# Changing a minibinder step by step against a bacterial YEATS domain-containing protein

Target, a bacterial YEATS domain-containing protein (possibly one domain of it): MPTKDSRYKIDQGYEYQGDDWWEWWIWIEADKEDLDIVDHVIYTLHPTFYEPVQTVKDREEKFKLLTEGWGTFTIHAKIVLQDSTEIPLKHKLHLAYPDGSENTE

Starting design, an 80-residue minibinder: RSARELKLSAAKRLRRRLAAREVRSMIIGPMVHKLAREARAAGYDPRIVDEYERRFFRLIDRRDWDGLQRALEEFLRVLQ

The two are predicted to dock like this:
């Protein structure tokens, strides 16, 4: 395996709501046994979110965070394993309009 | 004046969420930011927009959704 921690990645979904507004969600994609050793995930969103640092503990939904917004930015995550090991991740949020054009804001 | 007349899409969405009490501070915050951004882009007085944006976030901090609803309607009346 590469020396970068390739066990974990952030994946996303979204749904356009009209008027430059999206419902969107992120989760941790990994094999079952790798998810089973995660204690929690700390997501850091853009500072314009009211509470941008979000701690998610829901293993059954793969540590999913569901929210809404309009802008795109780099999401930071810290995966905290049960042995207290911390693994940093980044994900550039992708939001698209129904016509397939990408929001670059 | 309605949000549709002022072309402030975030105001319409925020009004709907507040009326239905579908409020999470995490989501309402970005809506307020979008509203302020839309108002500045539309050319409204930035001092008025800044004043109301600060007031909106104080109300969100206190979870005062009735106050936020009233402040939103006042903001829309003050804009031209």
């Amino acid at each position: 395996m590469p020396t970068k921690d390739s066990r974990y990645k952030i994946d996303q979904g979204y749904e356009y709501q009209g008027d430059d507004w999206w419902e969107w969600w992120i989760w941790i994609e990994a094999d079952k046994e790798d998810l089973d050793i995660v204690d929690h995930v700390i997501y850091t969103l853009h500072p314009t979110f009211y509470e941008p640092v979000q701690t998610v503990k829901d293993r059954e939904e793969k540590f999913k965070l569901l929210t809404e917004g309009w802008g795109t930015f780099t999401i930071h995550a810290k995966i905290v394993l049960q042995d207290s090991t911390e693994i940093p991740l980044k994900h550039k949020l992708h939001l698209a309009y129904p016509d397939g054009s990408e929001n670059t804001e | 004046r309605s949000a549709r007349e002022l072309k402030l899409s975030a105001a319409k969405r925020l009004r709907r969420r507040l009326a239905a009490r579908e409020v999470r501070s995490m989501i309402i915050g970005p809506m307020v930011h979008k509203l302020a951004r839309e108002a500045r882009a539309a050319g409204y007085d930035p001092r008025i927009v800044d004043e109301y944006e600060r007031r909106f976030f104080r109300l969100i901090d206190r979870r005062d959704w009735d106050g936020l609803q009233r402040a939103l309607e006042e903001f829309l009346r003050v804009l031209q």

The site spanned strands and loops of the target, with aromatic W21, F49, Y50 and W70 alongside acidic D19, D20 and E68. The binder's third helix lay across these aromatics, flanked by helices 2 and 4.

All structures and binding effects described here were predicted by computation, not measured. Each step was compared with the reference, the best design up to that point. Below, residues belong to the binder unless marked as the target's.

## Step 1: R to V at position 17, R to Y at position 24

R17, in helix 2, formed a salt bridge with target E68, and loop residue R24 hydrogen-bonded to the backbone of target L66. Predicted binding was reduced. Neither replacement made steady contact, so losing these polar links probably mattered.

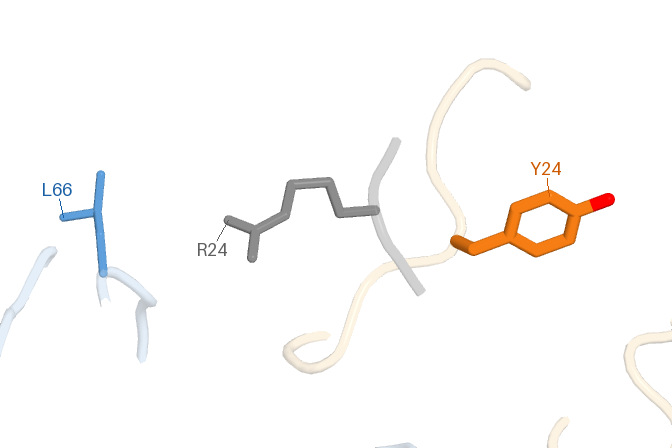
R to Y at position 24 beside target L66, with the old side chain gray, the new one orange and the target blue. The close-ups each come from a single predicted structure, whose polar contacts are dashed; the text counts only contacts that most of the models share.

## Step 2: K to V at position 34

K34, in helix 3, hydrogen-bonded to the backbone of target D19 and lay against target D20, W21 and W70. The variant ranked far lower and could not be placed reliably on the target. Valine presumably lacked the reach and positive charge that suit an acidic loop beside tryptophans.

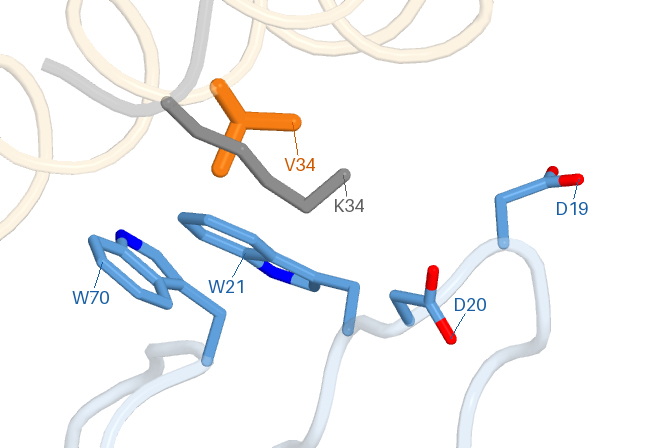
K to V at position 34, with target D19, D20, W21 and W70.

## Step 3: R to Y at position 13, P to A at 30, R to E at 37, D to N at 61

R13, in helix 2, engaged target Q17, G18, D19 and W21. In helix 3, P30 touched target W21 and F49, and R37 met target W70 and E105. D61, in helix 4, hydrogen-bonded to target Y50.

Predicted binding was greatly reduced, with no dependable bound arrangement. Removing two arginines near target acids may have contributed.

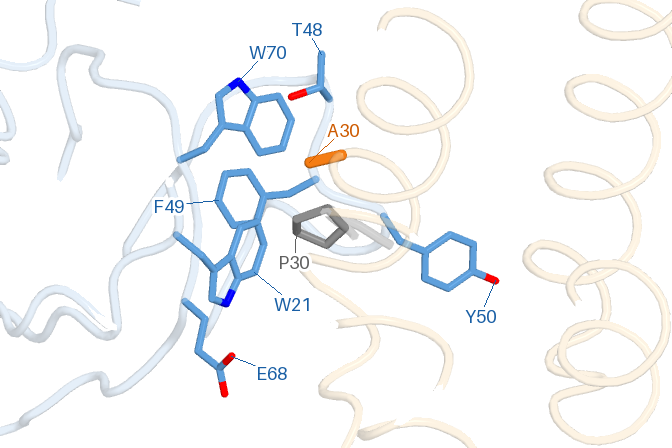
P to A at position 30, among target W21, F49 and W70.

## Step 4: R to F at position 24, D to Y at position 61

R24 hydrogen-bonded to the backbone of target L66, and D61 to target Y50. This pair ranked lower. F24 found no lasting partner, while Y61 touched target Y50 without a hydrogen bond. Aromatic bulk apparently did not repay the lost polar contacts.

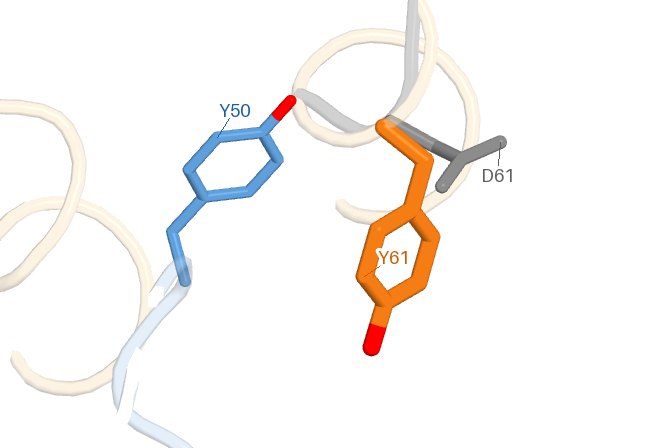
D to Y at position 61 beside target Y50, with the old binder laid onto the new pose.

## Step 5: R to F at position 17, I to V at 27, R to E at 37, I to L at 60

R17 and helix 3 residue I27 contacted target E68, R37 paired with target E105, and I60 in helix 4 touched target Y50. Predicted binding was reduced. The binder's placement was uncertain, although losing both salt bridges was a plausible cause.

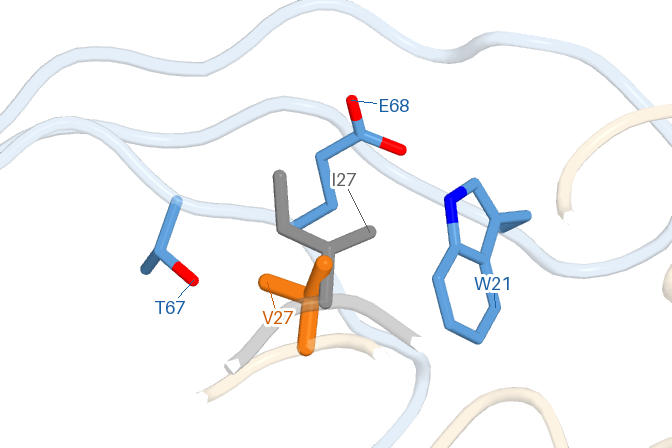
I to V at position 27, with target W21, T67 and E68.

## Step 6: S to V at position 9, S to E at 25, M to R at 26, P to A at 30

S9, in helix 2, touched target D19. In helix 3, S25 met target Y50, M26 lay against target F49, Q54, L65 and T67, and P30 touched target W21 and F49.

Predicted binding was essentially unchanged, and the starting design remained the reference. R26 hydrogen-bonded to the target's Q54, T67 and L66 backbone, but A30 lost target F49 and R63 lost its salt bridge to target E51. Gains and losses may have cancelled.

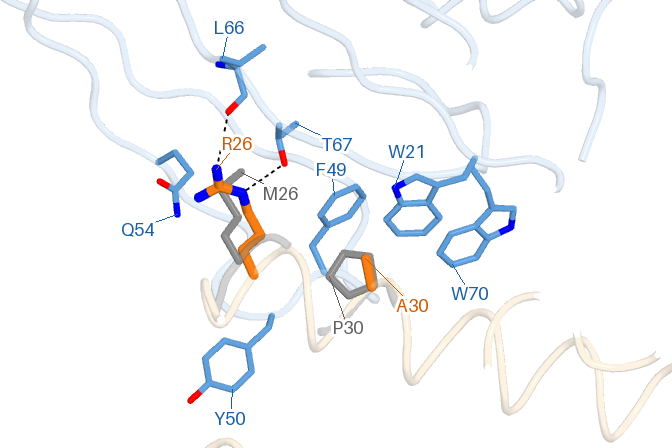
M to R at position 26 and P to A at 30, with target W21, F49, Q54, L66 and T67.

## Step 7: R to K at position 13, M to Q at 31, K to A at 34, R to L at 63

R13, K34 and helix 3 residue M31 all touched target W21, while loop residue R63 paired with target E51. The design ranked far lower and gave no trustworthy pose. Given step 2, losing K34 was a likely contributor.

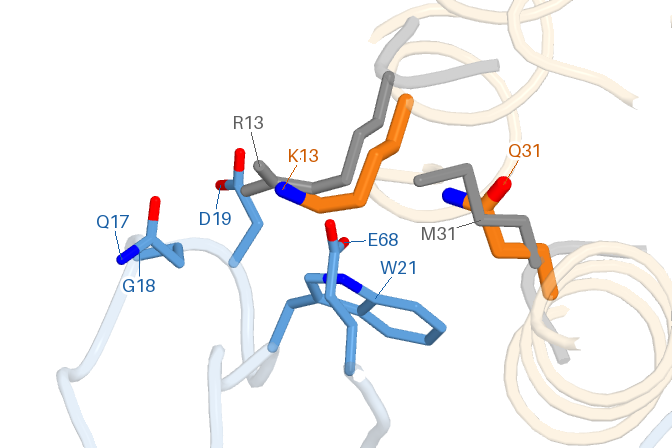
R to K at position 13 and M to Q at 31, with target Q17, G18, D19, W21 and E68.

## Step 8: P to Q at position 30

P30 rested against target W21 and F49. Predicted binding was greatly improved, and this design became the reference. Q30 kept target F49 and reached target W70, while R63 gained a hydrogen bond to target Y50. The longer side chain probably fitted better among the aromatics. Replacing proline also restored a backbone NH, which may have steadied the helix.

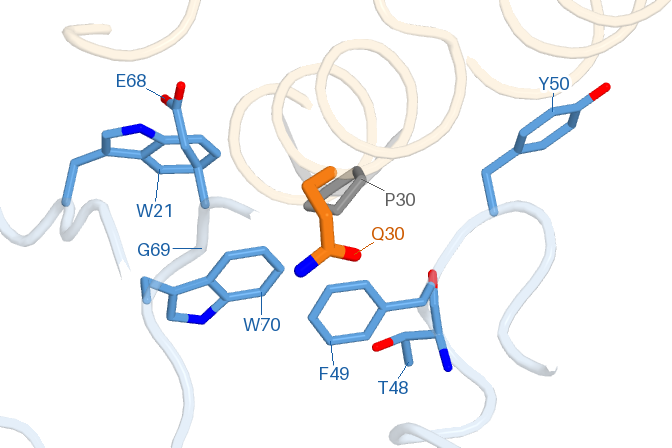
P to Q at position 30, with target W21, T48, F49 and W70.

## Step 9: R to K at position 13, R to Y at position 17

R13 hydrogen-bonded to the backbone of target G18 and touched target W21, while R17 paired with target E68. The result ranked far lower. K13 kept only the tryptophan contact and Y17 had no steady partner, suggesting that helix 2 needed its polar anchors.

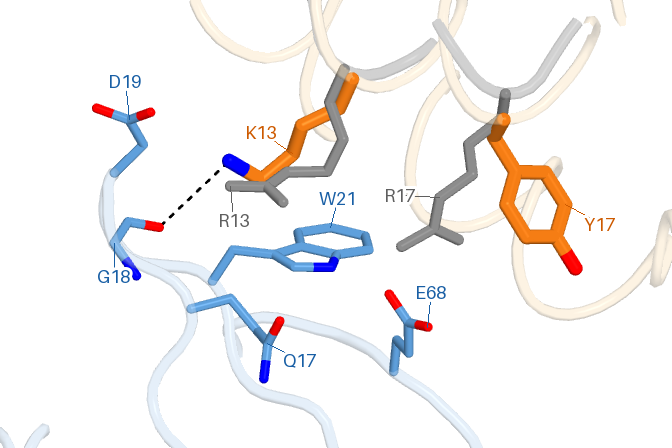
R to K at position 13 and R to Y at 17, with target G18, W21 and E68.

## Step 10: S to F at position 25

S25 sat against target Y50. Predicted binding was reduced. F25 touched the same ring, but R63 lost its links to target Y50 and E51, perhaps crowded out by the larger side chain.

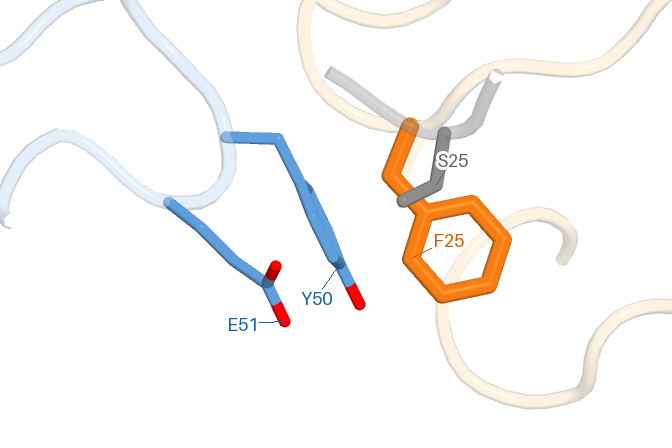
S to F at position 25, beside target Y50 and E51.

## Step 11: R to S at position 13

R13 spanned the target's G18 backbone and W21 ring. With serine there, the design ranked lower. S13 held neither contact, most likely because it was too short.

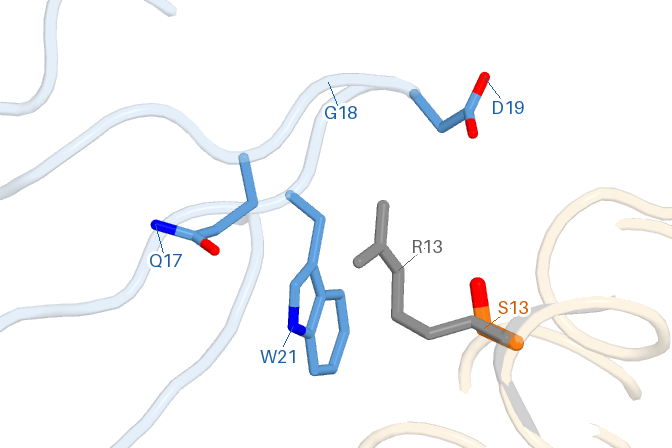
R to S at position 13, with target Q17, G18, D19 and W21.

## Step 12: R to Q at position 17, I to F at 27, Q to R at 30, F to I at 57

R17 paired with target E68, I27 touched target T67 and E68, Q30 met target F49 and W70, and F57 in helix 4 touched target Y50.

Predicted binding was sharply reduced. F27 reached target W21 and F49, and R30 hydrogen-bonded to target H46, T48 and W70, but positions 17 and 57 disengaged and D61 lost its hydrogen bond. Those losses, or the cost of placing a charge among aromatics, may have outweighed the new contacts.

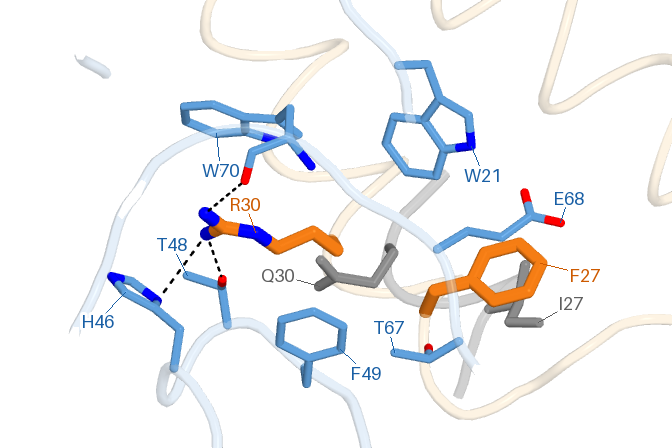
Q to R at position 30 and I to F at 27, with target W21, H46, T48, F49 and W70.

## Step 13: S to P at position 25, M to H at position 31

S25 touched target Y50, and M31 leaned on target W21. The pair ranked lower. Both contacts survived and H31 hydrogen-bonded to target E68, yet Q30, H33 and K34 lost packing against target W70, T48 and D20, respectively. Helix 3 may have shifted unfavorably.

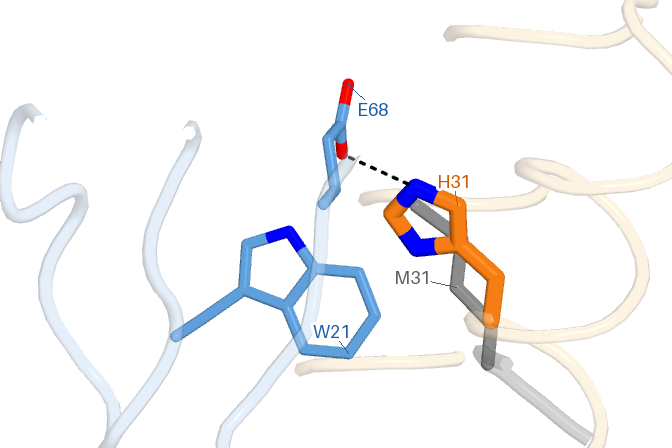
M to H at position 31, with target W21 and E68.

## Step 14: G to S at position 29, F to M at position 57

G29, in helix 3, only grazed target Y50, whereas F57 packed against it. Predicted binding was improved, and both changes entered the reference. S29 lay against target Y50 and hydrogen-bonded to its backbone, M57 scarcely reached it, and Q30 gained a bond to the backbone of target T48. The added hydrogen bonds offered a plausible explanation, though neither change was tried alone.

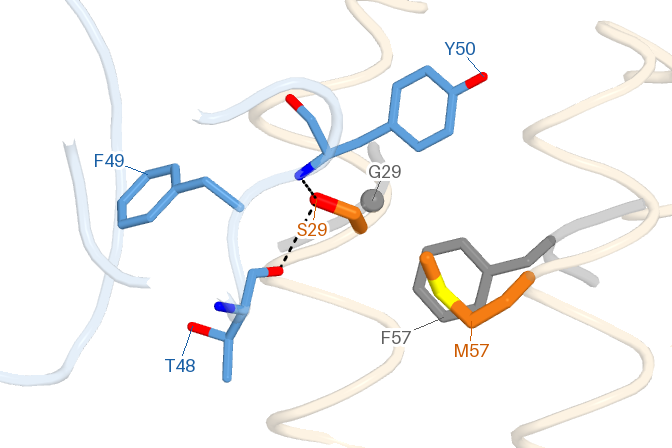
G to S at position 29 and F to M at 57, with target T48, F49 and Y50.

## Step 15: S to P at position 25, M to L at 31, H to D at 33, R to H at 37

S25 touched target Y50, M31 touched target W21, and H33 hydrogen-bonded to the backbone of target T48. R37 met target W70 and E105.

The combination ranked higher and became the reference. P25 and L31 preserved the earlier packing. D33 touched target T48 and hydrogen-bonded to target W70, whose ring NH could suit a carboxylate. H37 stayed on target W70 without the salt bridge. The new bond may have helped, but the gain belonged to the changes as a group.

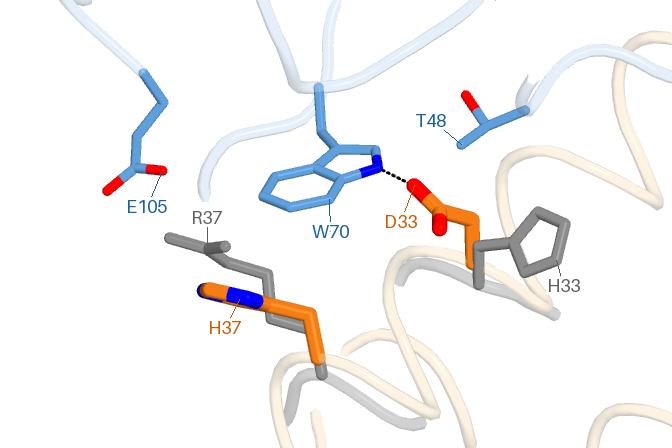
H to D at position 33 and R to H at 37, with target T48, W70 and E105.

## Step 16: I to E at position 27, L to F at position 31

I27 rested on target E68, and L31 on target W21. Predicted binding was reduced. E27 hydrogen-bonded to target T67 but sat beside the like-charged target E68. F31 touched target W21 while R13 lost that contact. Repulsion, crowding or both could have been responsible.

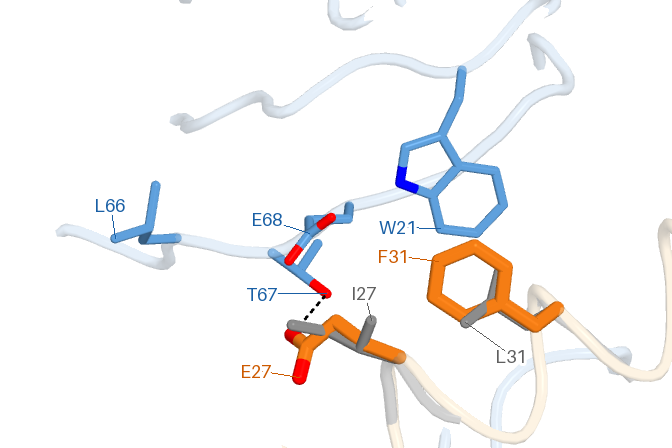
I to E at position 27 and L to F at 31, with target W21, T67 and E68.

## Step 17: P to S at position 25, Q to S at 30, K to R at 34, R to P at 63

P25 and R63 contacted target Y50, Q30 engaged target W21, T48 and F49, and K34 met target D19, D20, W21 and W70.

This variant ranked far lower. R34 formed a salt bridge with target D20, but S30 hardly reached the target, P63 disengaged, and S29 and D33 lost their hydrogen bonds. Shortening residue 30 may have helped loosen this network.

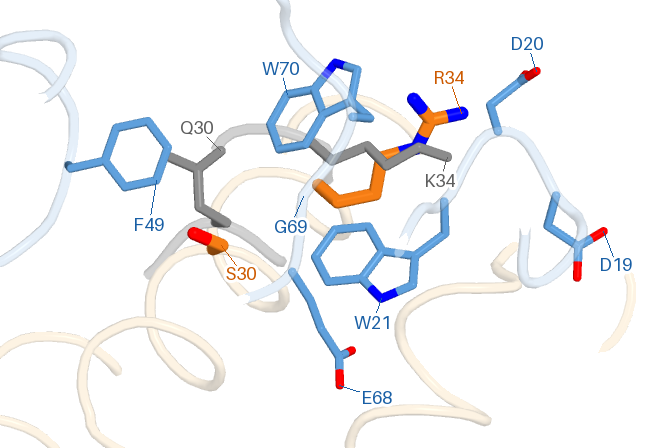
K to R at position 34 and Q to S at 30, with target D20, W21, F49 and W70.

## Step 18: K to R at position 34

K34 hydrogen-bonded to the backbone of target D19 and touched target D20, W21 and W70. Predicted binding was about unchanged, and the reference kept lysine. R34 gave up target D19 and W21 for a salt bridge with target D20. Either long, positive side chain seemed acceptable, which pointed to the other changes as the problem in step 17.

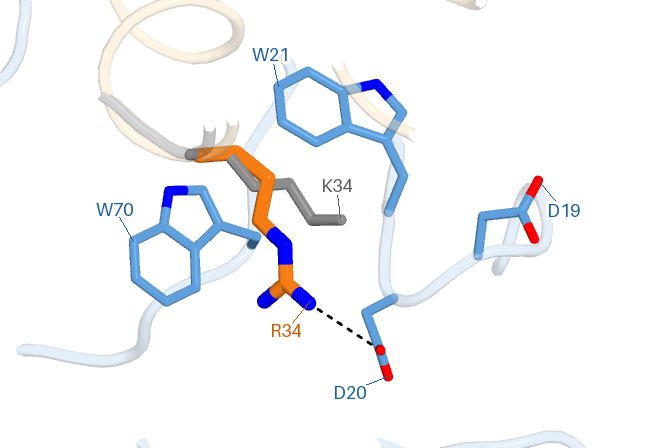
K to R at position 34, with target D19, D20, W21 and W70.

## Step 19: S to A at position 9, R to K at 17, D to W at 33, D to E at 66

S9 touched target D19, R17 paired with target E68, and D33 hydrogen-bonded to target W70. D66, in helix 5, had no steady target contact.

The design ranked lower. A9 and K17 kept their partners, and E66 still had none. W33 touched target T48 and W70 without the hydrogen bond, and D61 lost packing against target Y50. Either loss might have accounted for the drop.

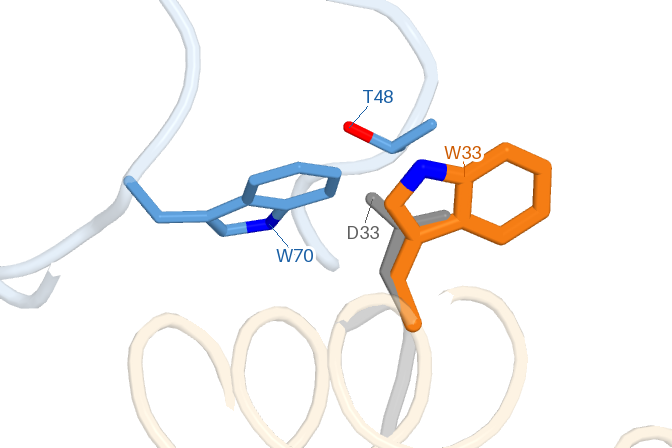
D to W at position 33, with target T48 and W70.

## The final design

The best design came from step 15 and ranked far higher than the start, with a confidently predicted interface. It carried P25, S29, Q30, L31, D33, H37 and M57.

Final sequence: RSARELKLSAAKRLRRRLAAREVRPMIISQLVDKLAHEARAAGYDPRIVDEYERRFMRLIDRRDWDGLQRALEEFLRVLQ

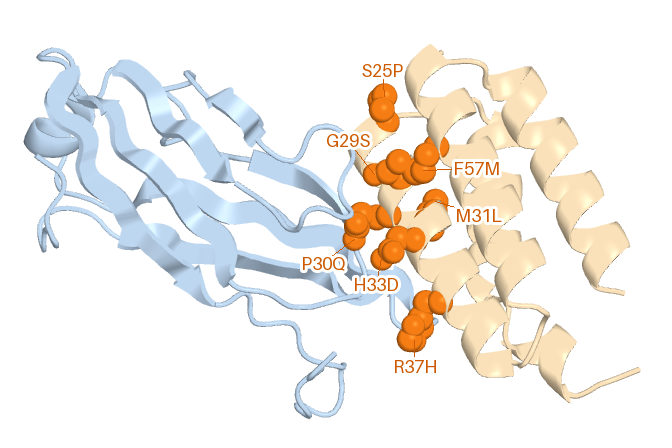
The final complex, with the target pale blue, the binder pale orange and the changed side chains as orange spheres.

## What this target wants from a binder

The predictions favored a helix 3 that combined packing on the target's aromatics with hydrogen bonds to its loops. The clearest evidence, from single changes, supported glutamine at 30, lysine or arginine at 34, and the reach of arginine at 13 on helix 2.

Grouped changes gave less direct support for small polar residues at 29 and 33, facing target Y50 and W70, and moderately sized hydrophobic residues at 27 and 31. They also favored keeping R17 against target E68, R24 against the target's L66 backbone, and D61 against target Y50.

The predictions disfavored short side chains at 13 and 34 and phenylalanine at 25. Less certainly, they argued against an acid beside target E68 and against trading polar anchors for aromatic bulk. Extra contacts often came with no gain in predicted binding when existing ones were lost.